Q: The target is a LysR family transcriptional regulator, with this sequence: MDLKQLRYFVAVAEELHFGRAAKRLFISQPALSFDIRKFEEQLGVQLLTRTNKTVSLTNAGQVLLGEARRLLLQANEAERMTVRSAHGLAGRLRIGFVNSMLYRGMPQAVKRFEADYPGVEIVLKEMNTSEQVHAIQRMQVDMGCAHWGNFPADVISTPIFSEPFLCCLPAAHPLARKRKVDLRALAQEPFILFPRTVSPHYHDLIIAQCVGAGFSPLIRHEARLWQTVVTMVGFGMGVALVPYTLRQMHDSRVSFLPLMSETLMSQVLLLRRSGDAEPVADRFVEYLRDAGGKPPGTAHSSASRRPS

The starting design is a 68-residue minibinder: SGDYDVRLLLYPAYQFLRNAYRYLRFVIEFPGDEDAEDAFEKFLDQAESGMNLLRFIARVIRERLRRQ

Predicted starting complex, target first:
């Protein structure tokens, strides 16, 4: 029994769906299913019951979920204590980030990291992806958290988060009462979208999602901030596709609904200069991954949670 | 703005096709699994989305070739 098996089991147990758990873990669903079955064989018990349409915990699985959470927490604490006892990290870590990171736990990660390593100062600067690449090359920041793009050879990228899109509709929209939305039903709706110059990543993914559904969206209005997009939808000016994390914006004038089709995934990448060895940055990335977390733990409401 | 930069649509197209491949592989490897029927429907959906996007990319490239 090892910590990887525990992490994989906890992910399945919290999602109650192999596909969503696999996406959360950045592995394939078949690999996750194989590893879980191998783990059950090692223990000599079933941890999960899988019916034609559901995944649930057995009694043994429920016990292990509680124990696995404690073990994983303690392993993380032991590692942090060991690193802190060897020597204190000190210095300054300058981080470029895209706005969406505020909804993915960046502030919490910074606060926790600085509490654990009081000799380190984290300095954040909001930058789009292109600005981050430039700042990294000029040594103006030590790392970046950005979206997918073409990076020069001296900038290394590593995925750290992935999330789907939701449909954002006016609350009064006829489809706002559905559990899921068929994107094709929105083909004639005015869309609110970032111009490509503001975010090539979101612009291109959203265009591709609509084209995948068989239509080119009617771009009626352009906005430069997610708050603006959601507000314009709330006033009935159009519809939008937004990253999943924006559901945290509480606006009674809009509904956030999953699409019937699995959406394209928005990715956040860790950017660094090639060849840099930066122990402070490496340690902070662990805090960032922990704070990024997963979607809420229980069955994610009545909406279907069919990942991958 | 007029033409889409189709180079930037290649990764979205890859995502659709990668998803389709993964769902199809799951169905083939675990045909008795309770999720197999749902995975097959997801495979069909992602494959169709990928083909729609590839057709769009192809149309844009064809238009560019005519203008050259």
């Amino acid at each position: 029994m090892d910590l990887k098996q525990l992490r994989y089991f906890v992910a399945v147990a919290e999602e109650l769906h192999f596909g969503r758990a696999a996406k959360r873990l950045f592995i394939s669903q078949p690999a996750l299913s194989f590893d879980i079955r191998k783990f059950e064989e090692q223990l000599g018990v079933q941890l999960l019951t899988r019916t034609n349409k559901t995944v649930s915990l057995t009694n043994a699985g429920q016990v292990l979920l509680g124990e696995a959470r404690r073990l994983l927490l303690q392993a993380n604490e032991a590692e942090r204590m060991t690193v802190r006892s060897a020597h204190g990290l000190a210095g300054r870590l300058r981080i470029g980030f895209v706005n969406s990171m505020l909804y993915r736990g960046m502030p919490q990660a910074v606060k926790r990291f600085e509490a654990d390593y009081p000799g380190v100062e984290i300095v954040l600067k909001e930058m789009n992806t292109s600005e981050q690449v430039h700042a990294i090359q000029r040594m103006q920041v030590d790392m970046g958290c950005a979206h997918w793009g073409n990076f020069p050879a001296d900038v290394i990228s590593t995925p750290i988060f992935s999330e789907p899109f939701l449909c954002c509709l006016p609350a009064a929209h006829p489809l706002a009462r559905k559990r899921k939305v068929d994107l094709r039903a929105l083909a004639q709706e005015p869309f609110i979208l970032f111009p490509r110059t503001v975010s090539p990543h979101y612009h291109d993914l959203i265009i591709a999602q609509c084209v995948g559904a068989g239509f080119s969206p009617l771009i009626r209005h352009e906005a430069r901030l997610w708050q603006t997009v959601v507000t314009m939808v709330g006033f009935g000016m159009g519809v939008a596709l937004v990253p999943y994390t924006l559901r945290q914006m509480h606006d009674s004038r809009v509904s956030f609904l999953p699409l019937m089709s699995e959406t394209l995934m928005s990715q956040v990448l860790l950017l660094r200069r090639s060849g840099d060895a930066e122990p402070v940055a490496d340690r902070f990335v662990e805090y960032l991954r922990d704070a990024g977390g997963k979607p809420p733990g229980t069955a994610h409401s009545s909406a279907s949670r069919r990942p991958s | 703005s007029g033409d889409y930069d189709v180079r930037l649509l290649l990764y979205p197209a890859y995502q659709f096709l990668r998803n389709a491949y993964r769902y199809l592989r799951f169905v083939i490897e675990f045909p008795g699994d309770e999720d197999a029927e749902d995975a097959f429907e997801k495979f069909l959906d992602q494959a169709e989305s990928g083909m729609n996007l590839l057709r769009f990319i192809a149309r844009v490239i064809r238009e560019r070739l005519r203008r050259q």

Where do they meet?

A: All structures and binding outcomes here are computed, not measured. The binder lays two helices against the target. Helix 1 reaches target Trp148, the helical stretch from Asp204 to Gly212, and a loop carrying Glu262, Leu264 and Met265. Helix 2 covers target Ala208, Val211 and Gly212 and hydrogen-bonds to that same loop. The starting design is the first baseline, and each mutant is made from the current baseline and compared with it.

Q: What does Q15R, in helix 1, do?

A: Predicted binding is weaker. Binder Gln15 rests against target Leu264 and Met265 and hydrogen-bonds to the Met265 backbone. Arginine keeps the bond but loses the packing, and the binder shifts, shedding contacts at its Leu8, Pro12 and Phe16. The longer, charged side chain probably fits this loop less well.

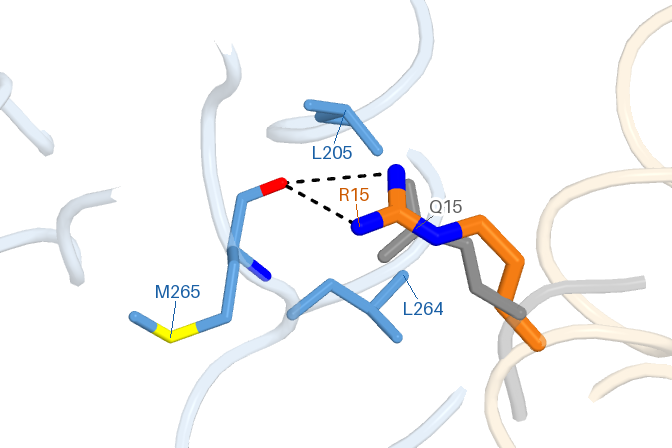
Q15R near target Leu205, Leu264 and Met265, with the old side chain gray, the new one orange and target residues blue. Dashes in these pictures mark polar contacts in a single prediction; the text counts only contacts that most of the models share.

Q: And E29I, further along that helix?

A: The calculation strongly disfavors it. Binder Glu29 has no lasting contact with the target, yet with isoleucine the binder can no longer be placed reliably. The contacts do not explain why.

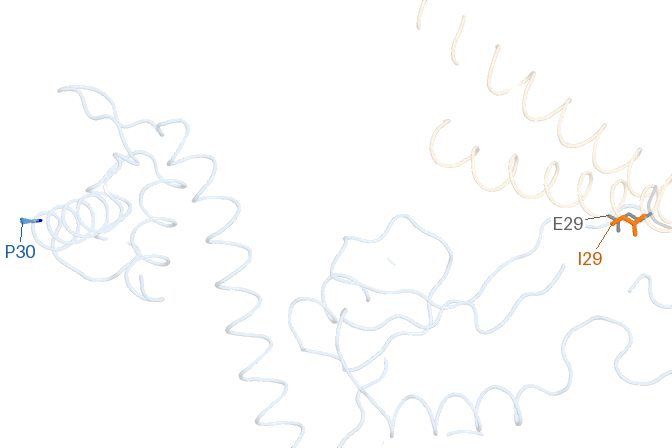
E29I, shown with target Pro30.

Q: What about F16P in helix 1 together with S49A in helix 2?

A: This mutant is predicted to bind far worse, and its position on the target is uncertain. In the baseline, binder Phe16 lies against target Gly212 and Leu264, and binder Ser49 also touches Gly212. Proline removes the aromatic ring and can disrupt a helix, making it the likelier cause, though the pair does not separate the two effects.

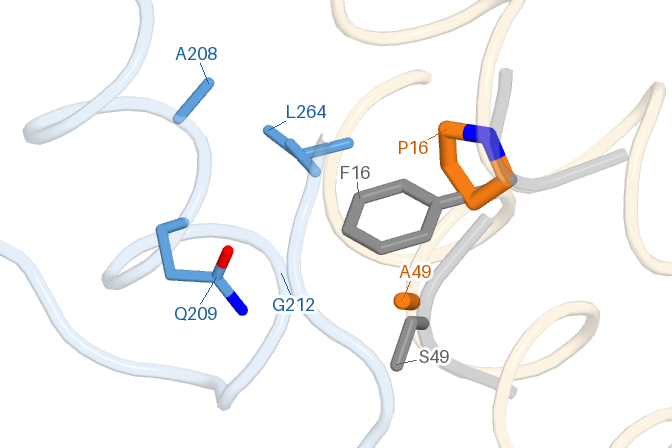
F16P and S49A with target Ala208, Gln209, Gly212 and Leu264.

Q: Suppose S49A is paired with L8F, in helix 1.

A: Predicted binding is stronger, and both substitutions enter the baseline. Binder Leu8 touches target Trp148, Arg196 and Asp204; in a shifted pose, Phe8 touches the latter two. Binder Ala49 keeps serine's contact with target Gly212. A ring offers a broad packing surface, and alanine suits a helix in close quarters, so either or both could be responsible.

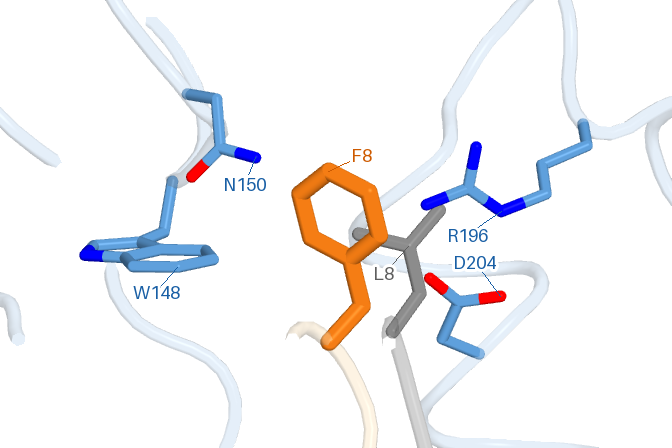
L8F with target Trp148, Asn150, Arg196 and Asp204.

Q: What happens with a larger ring there, F8W?

A: Predicted binding is about the same, so Phe8 stays. Tryptophan keeps the contacts with target Arg196 and Asp204 and adds Trp148, Gly149 and Pro200. There seems to be room for it, but touching more residues brings no clear benefit.

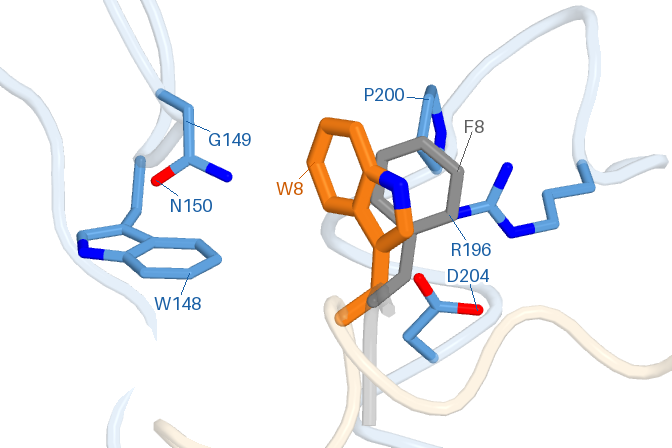
F8W among target Trp148, Gly149, Asn150, Arg196, Pro200 and Asp204.

Q: How do Y4L, in the opening loop, and R22F, in helix 1, fare together?

A: They are strongly disfavored by the calculation. Binder Tyr4 leans on target Ile207, whereas leucine finds no stable partner. Binder Arg22 has no persistent contact, and phenylalanine gains one with target Pro307. Losing the ring against a nonpolar residue may be costly, but so may trading a charge for a greasy group, and neither change is isolated.

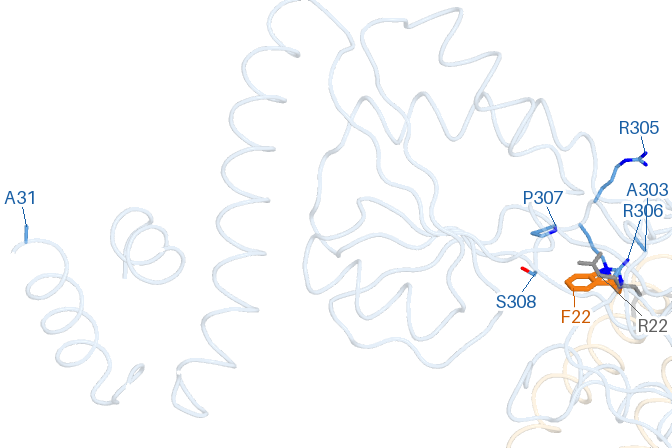
R22F with target Ala31, Ala303, Arg305, Arg306, Pro307 and Ser308.

Q: What about N52L, in helix 2?

A: It is predicted to bind worse. Binder Asn52 both touches target Gly212 and hydrogen-bonds to its backbone. Leucine is similar in size and keeps the touch, but its side chain cannot make the bond, and the pose moves. That suggests the amide helps hold helix 2 in place.

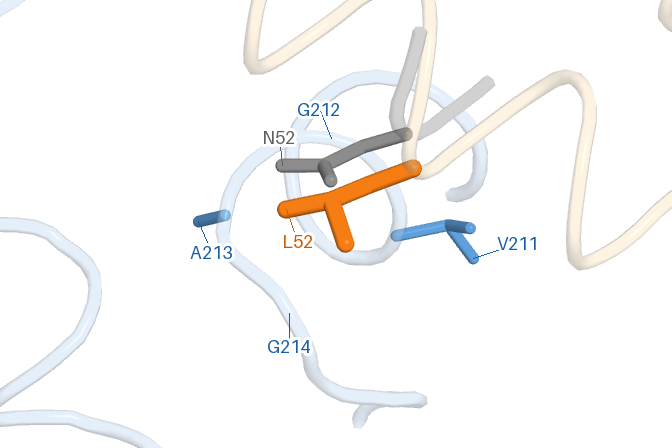
N52L beside target Val211, Gly212, Ala213 and Gly214.

Q: Does reversing a charge in helix 1, with R18E, matter?

A: The calculation has no real preference, and the baseline stands. The pose shifts, but neither arginine nor glutamate holds a contact with the target, which may be why either charge is tolerated.

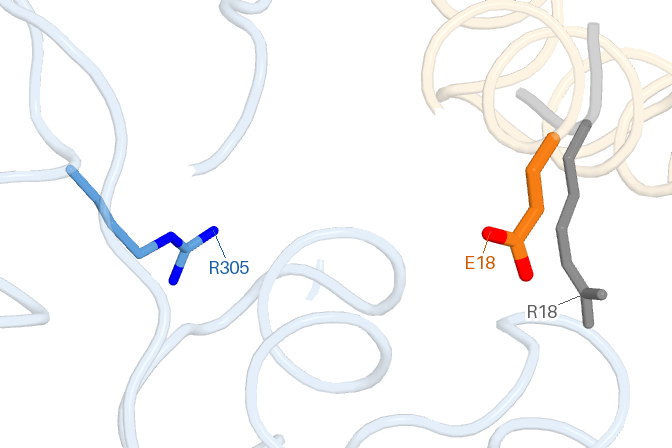
R18E, shown with target Arg305.

Q: And L9P with Y23R, both in helix 1?

A: Predicted binding is weaker. Binder Leu9 only grazes target Asp204 and Ala208, and proline has no regular contact. Binder Tyr23 lies against target Glu262 and hydrogen-bonds to it; in a shifted pose, arginine forms a salt bridge there and bonds to the backbone of target Ala299 and His300. Proline may disturb the helix enough to outweigh those new bonds, but either substitution could be at fault.

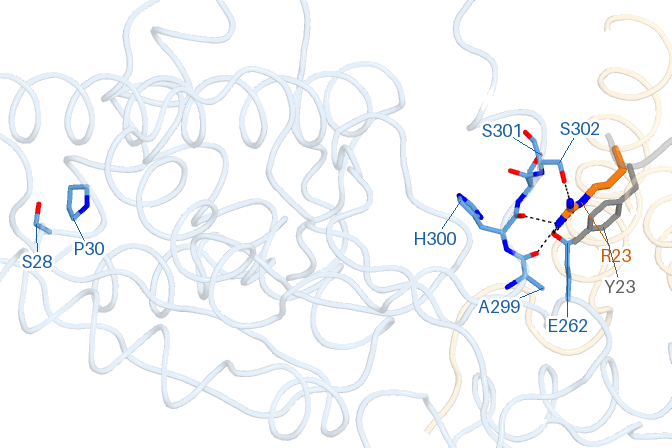
Y23R with target residues including Glu262, Ala299 and His300.

Q: What does P12L do, in the same helix?

A: It is predicted to bind better and becomes the baseline. Leucine meets the same target residues as proline: Leu205, Ala208 and Leu264. The binder resettles, however, and the backbones of its Asp3 and Asp5 gain hydrogen bonds to target Arg196 and Asp204, respectively. Binder Phe8 trades target Arg196 for His201. Proline lacks the backbone NH that helices use for hydrogen bonding, so replacing it may let helix 1 and the preceding loop sit better.

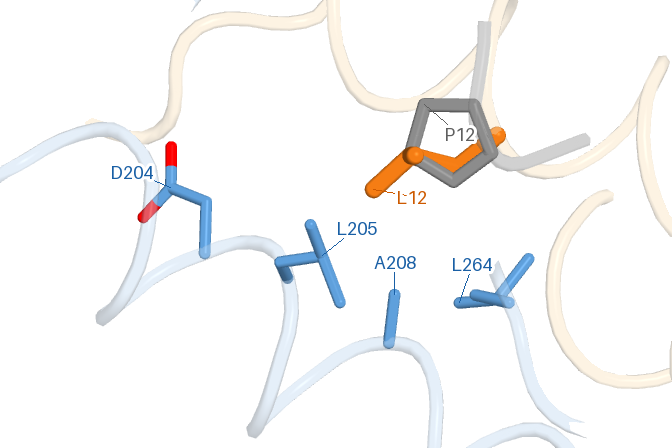
P12L with target Asp204, Leu205, Ala208 and Leu264, the old binder laid onto the new pose.

Q: What if that position turns polar, with L12N?

A: Predicted binding changes little, and Leu12 is kept. Asparagine touches target Leu264 but not Leu205 or Ala208. Binder Gln15 also loses contact with target Leu264, and binder Phe26 with target Arg305. Since this costs so little, the gain from P12L probably owes more to removing proline than to leucine's nonpolar packing.

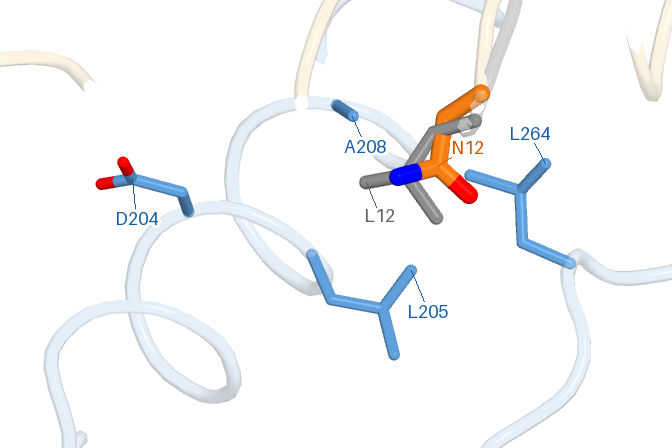
L12N with target Asp204, Leu205, Ala208 and Leu264.

Q: How does L53Y, in helix 2, turn out?

A: Predicted binding is much weaker. Tyrosine touches target Ala208 and Val211 just as leucine does, but the binder moves. Its Tyr11 and Tyr23 gain packing, while its Tyr4 leaves target Ile207, its Phe16 leaves target Gly212, and its Asp5 loses the bond to target Asp204. The bulkier ring seems to push the rest of the interface out of alignment.

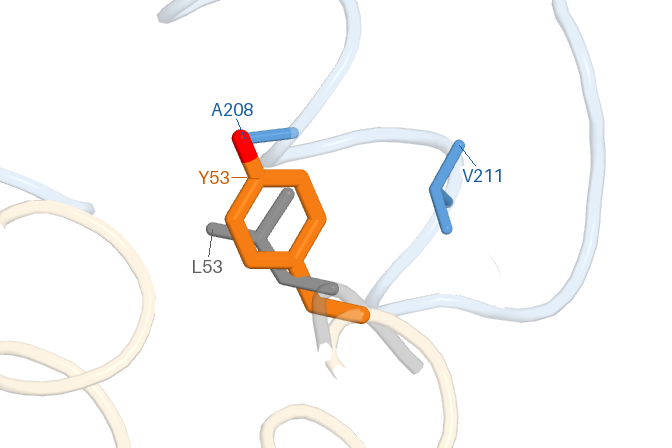
L53Y with target Ala208 and Val211, the old binder laid onto the new pose.

Q: What about L9I and A49E, one in each helix?

A: The pair is predicted to bind far worse. Binder residue 9 touches target Asp204 either way. Binder Glu49 still meets target Gly212 and hydrogen-bonds to target Ser261, but binder Asp45 loses its own bond to that serine. Despite some new contacts elsewhere, binder Leu12 parts from target Ala208, and binder Phe16 from Gly212. Crowding by glutamate is plausible, though this mutant cannot rule out L9I.

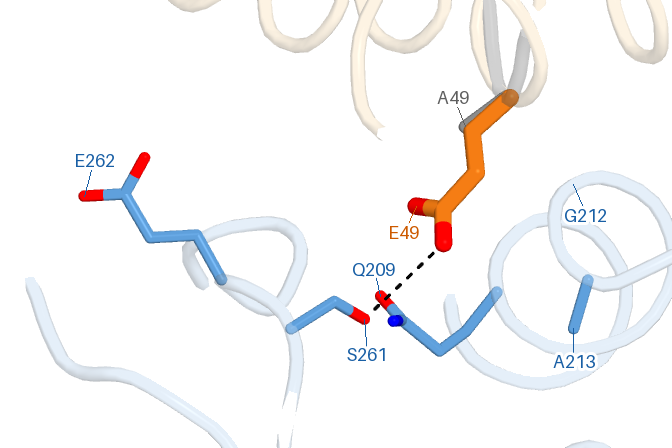
A49E with target Gln209, Gly212, Ala213, Ser261 and Glu262.

Q: And F30N, in the loop between the helices?

A: The calculation favors it, and it joins the baseline. Neither phenylalanine nor asparagine is in sustained contact with the target, so the interface offers no explanation. Asparagine often suits turns, and may simply fit the binder's own loop better.

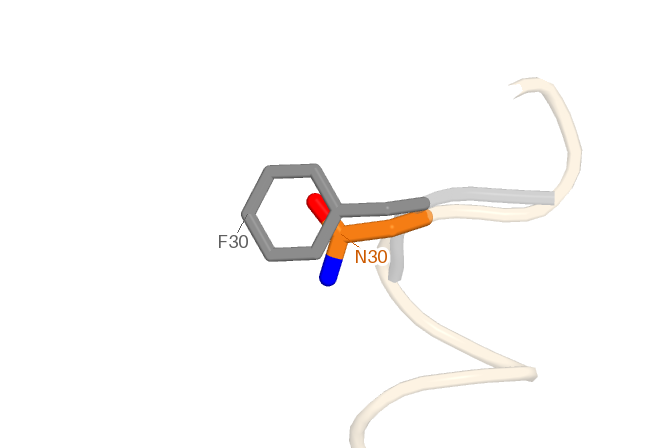
F30N, with no target residue near enough to draw.

Q: What does A49I do by itself?

A: It makes predicted binding much weaker. Isoleucine still touches target Gly212, but the pose shifts. Binder Gln15 loses both its packing against target Leu264 and its bond to the Met265 backbone, and binder Phe16 loses target Gln209. New contacts from binder Asp5 and Gln46 do not compensate. Glycine has no side chain and lets a helix approach closely, so position 49 probably needs to be small. That also fits the serine, alanine and glutamate results.

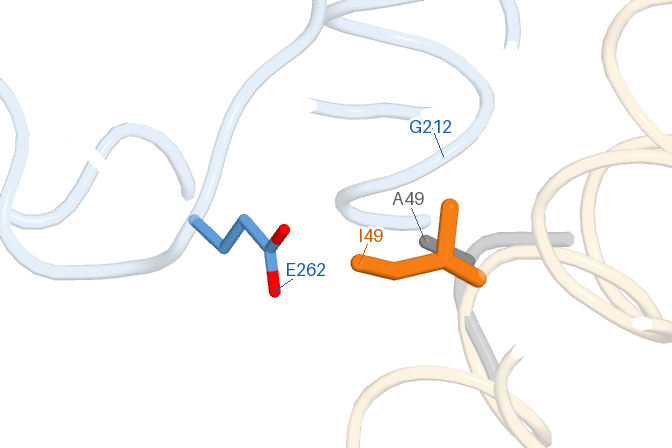
A49I with target Gly212 and Glu262.

Q: How about I61V, late in helix 2?

A: It is predicted to bind about equally well, and the baseline is unchanged. Neither side chain engages the target, so trimming a carbon here appears to matter little.

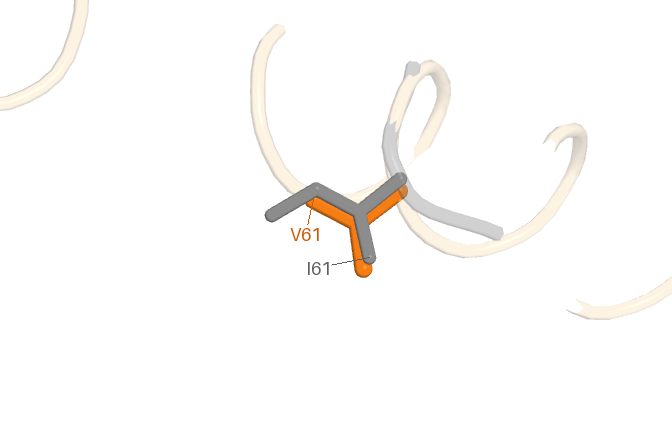
I61V, with no target residue close enough to show.

Q: And L17F, in helix 1?

A: Predicted binding stays roughly level, so Leu17 remains. Neither residue makes a consistent target contact. The neighboring binder Phe16 loses its touch on target Gln209, apparently at little cost.

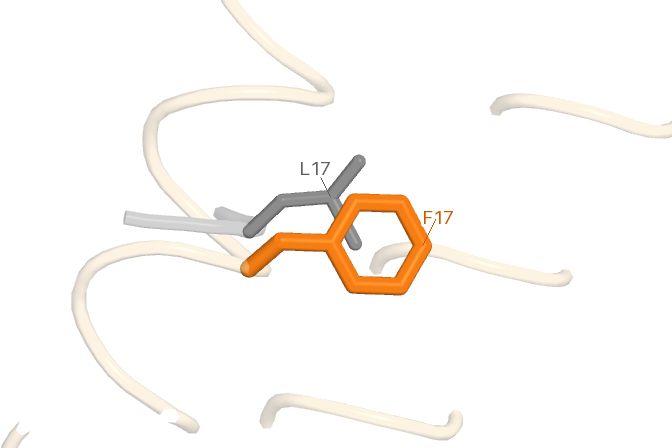
L17F, with no target residue within drawing range.

Q: Which design comes out best overall?

A: The one carrying L8F, P12L, F30N and S49A. It is predicted to bind far better than the starting design, and its interface is modelled with confidence, although binder Arg25 sits near the like-charged target Arg305.

Its sequence is: SGDYDVRFLLYLAYQFLRNAYRYLRFVIENPGDEDAEDAFEKFLDQAEAGMNLLRFIARVIRERLRRQ

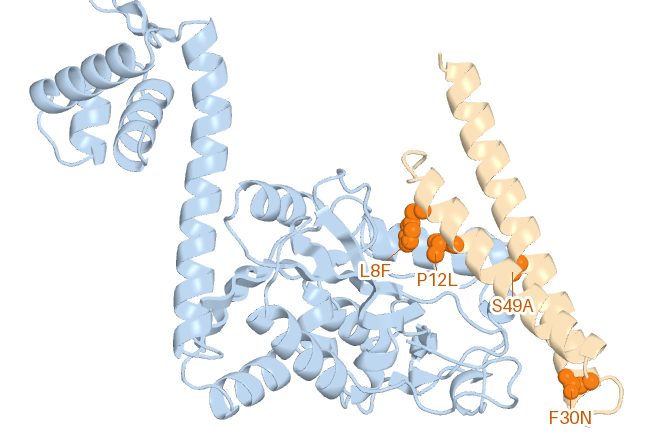
The whole final complex, with the target pale blue, the binder pale orange and side chains that differ from the start as orange spheres.

Q: So what does this target want from a binder?

A: The predictions favor a largely nonpolar face against the target helix from His201 to Gly212. On the binder, that means an aromatic ring at position 8, near target Trp148 and Asp204, and a residue such as leucine or asparagine in place of proline at 12. Position 49 does best small, opposite target Gly212, and leucine is preferred to tyrosine at 53. The best design also retains binder Tyr4 on target Ile207, Phe16 on target Gly212 and Leu264, and Phe56 on target Val211.

Around that face, the predictions favor amides that bond to the target's backbone: binder Gln15 to Met265, and binder Asn52 to Gly212. Binder Tyr11, Tyr23, Asp45 and Gln46 add hydrogen bonds whose individual worth is untested. Away from the interface, asparagine is favored over phenylalanine at binder position 30, and glutamate over isoleucine at 29.

The calculations argue against bulk at binder positions 49 and 53, arginine at 15, leucine at 52 and, probably, proline within helix 1. An added contact is no assurance of stronger predicted binding, especially when it comes with the loss of others.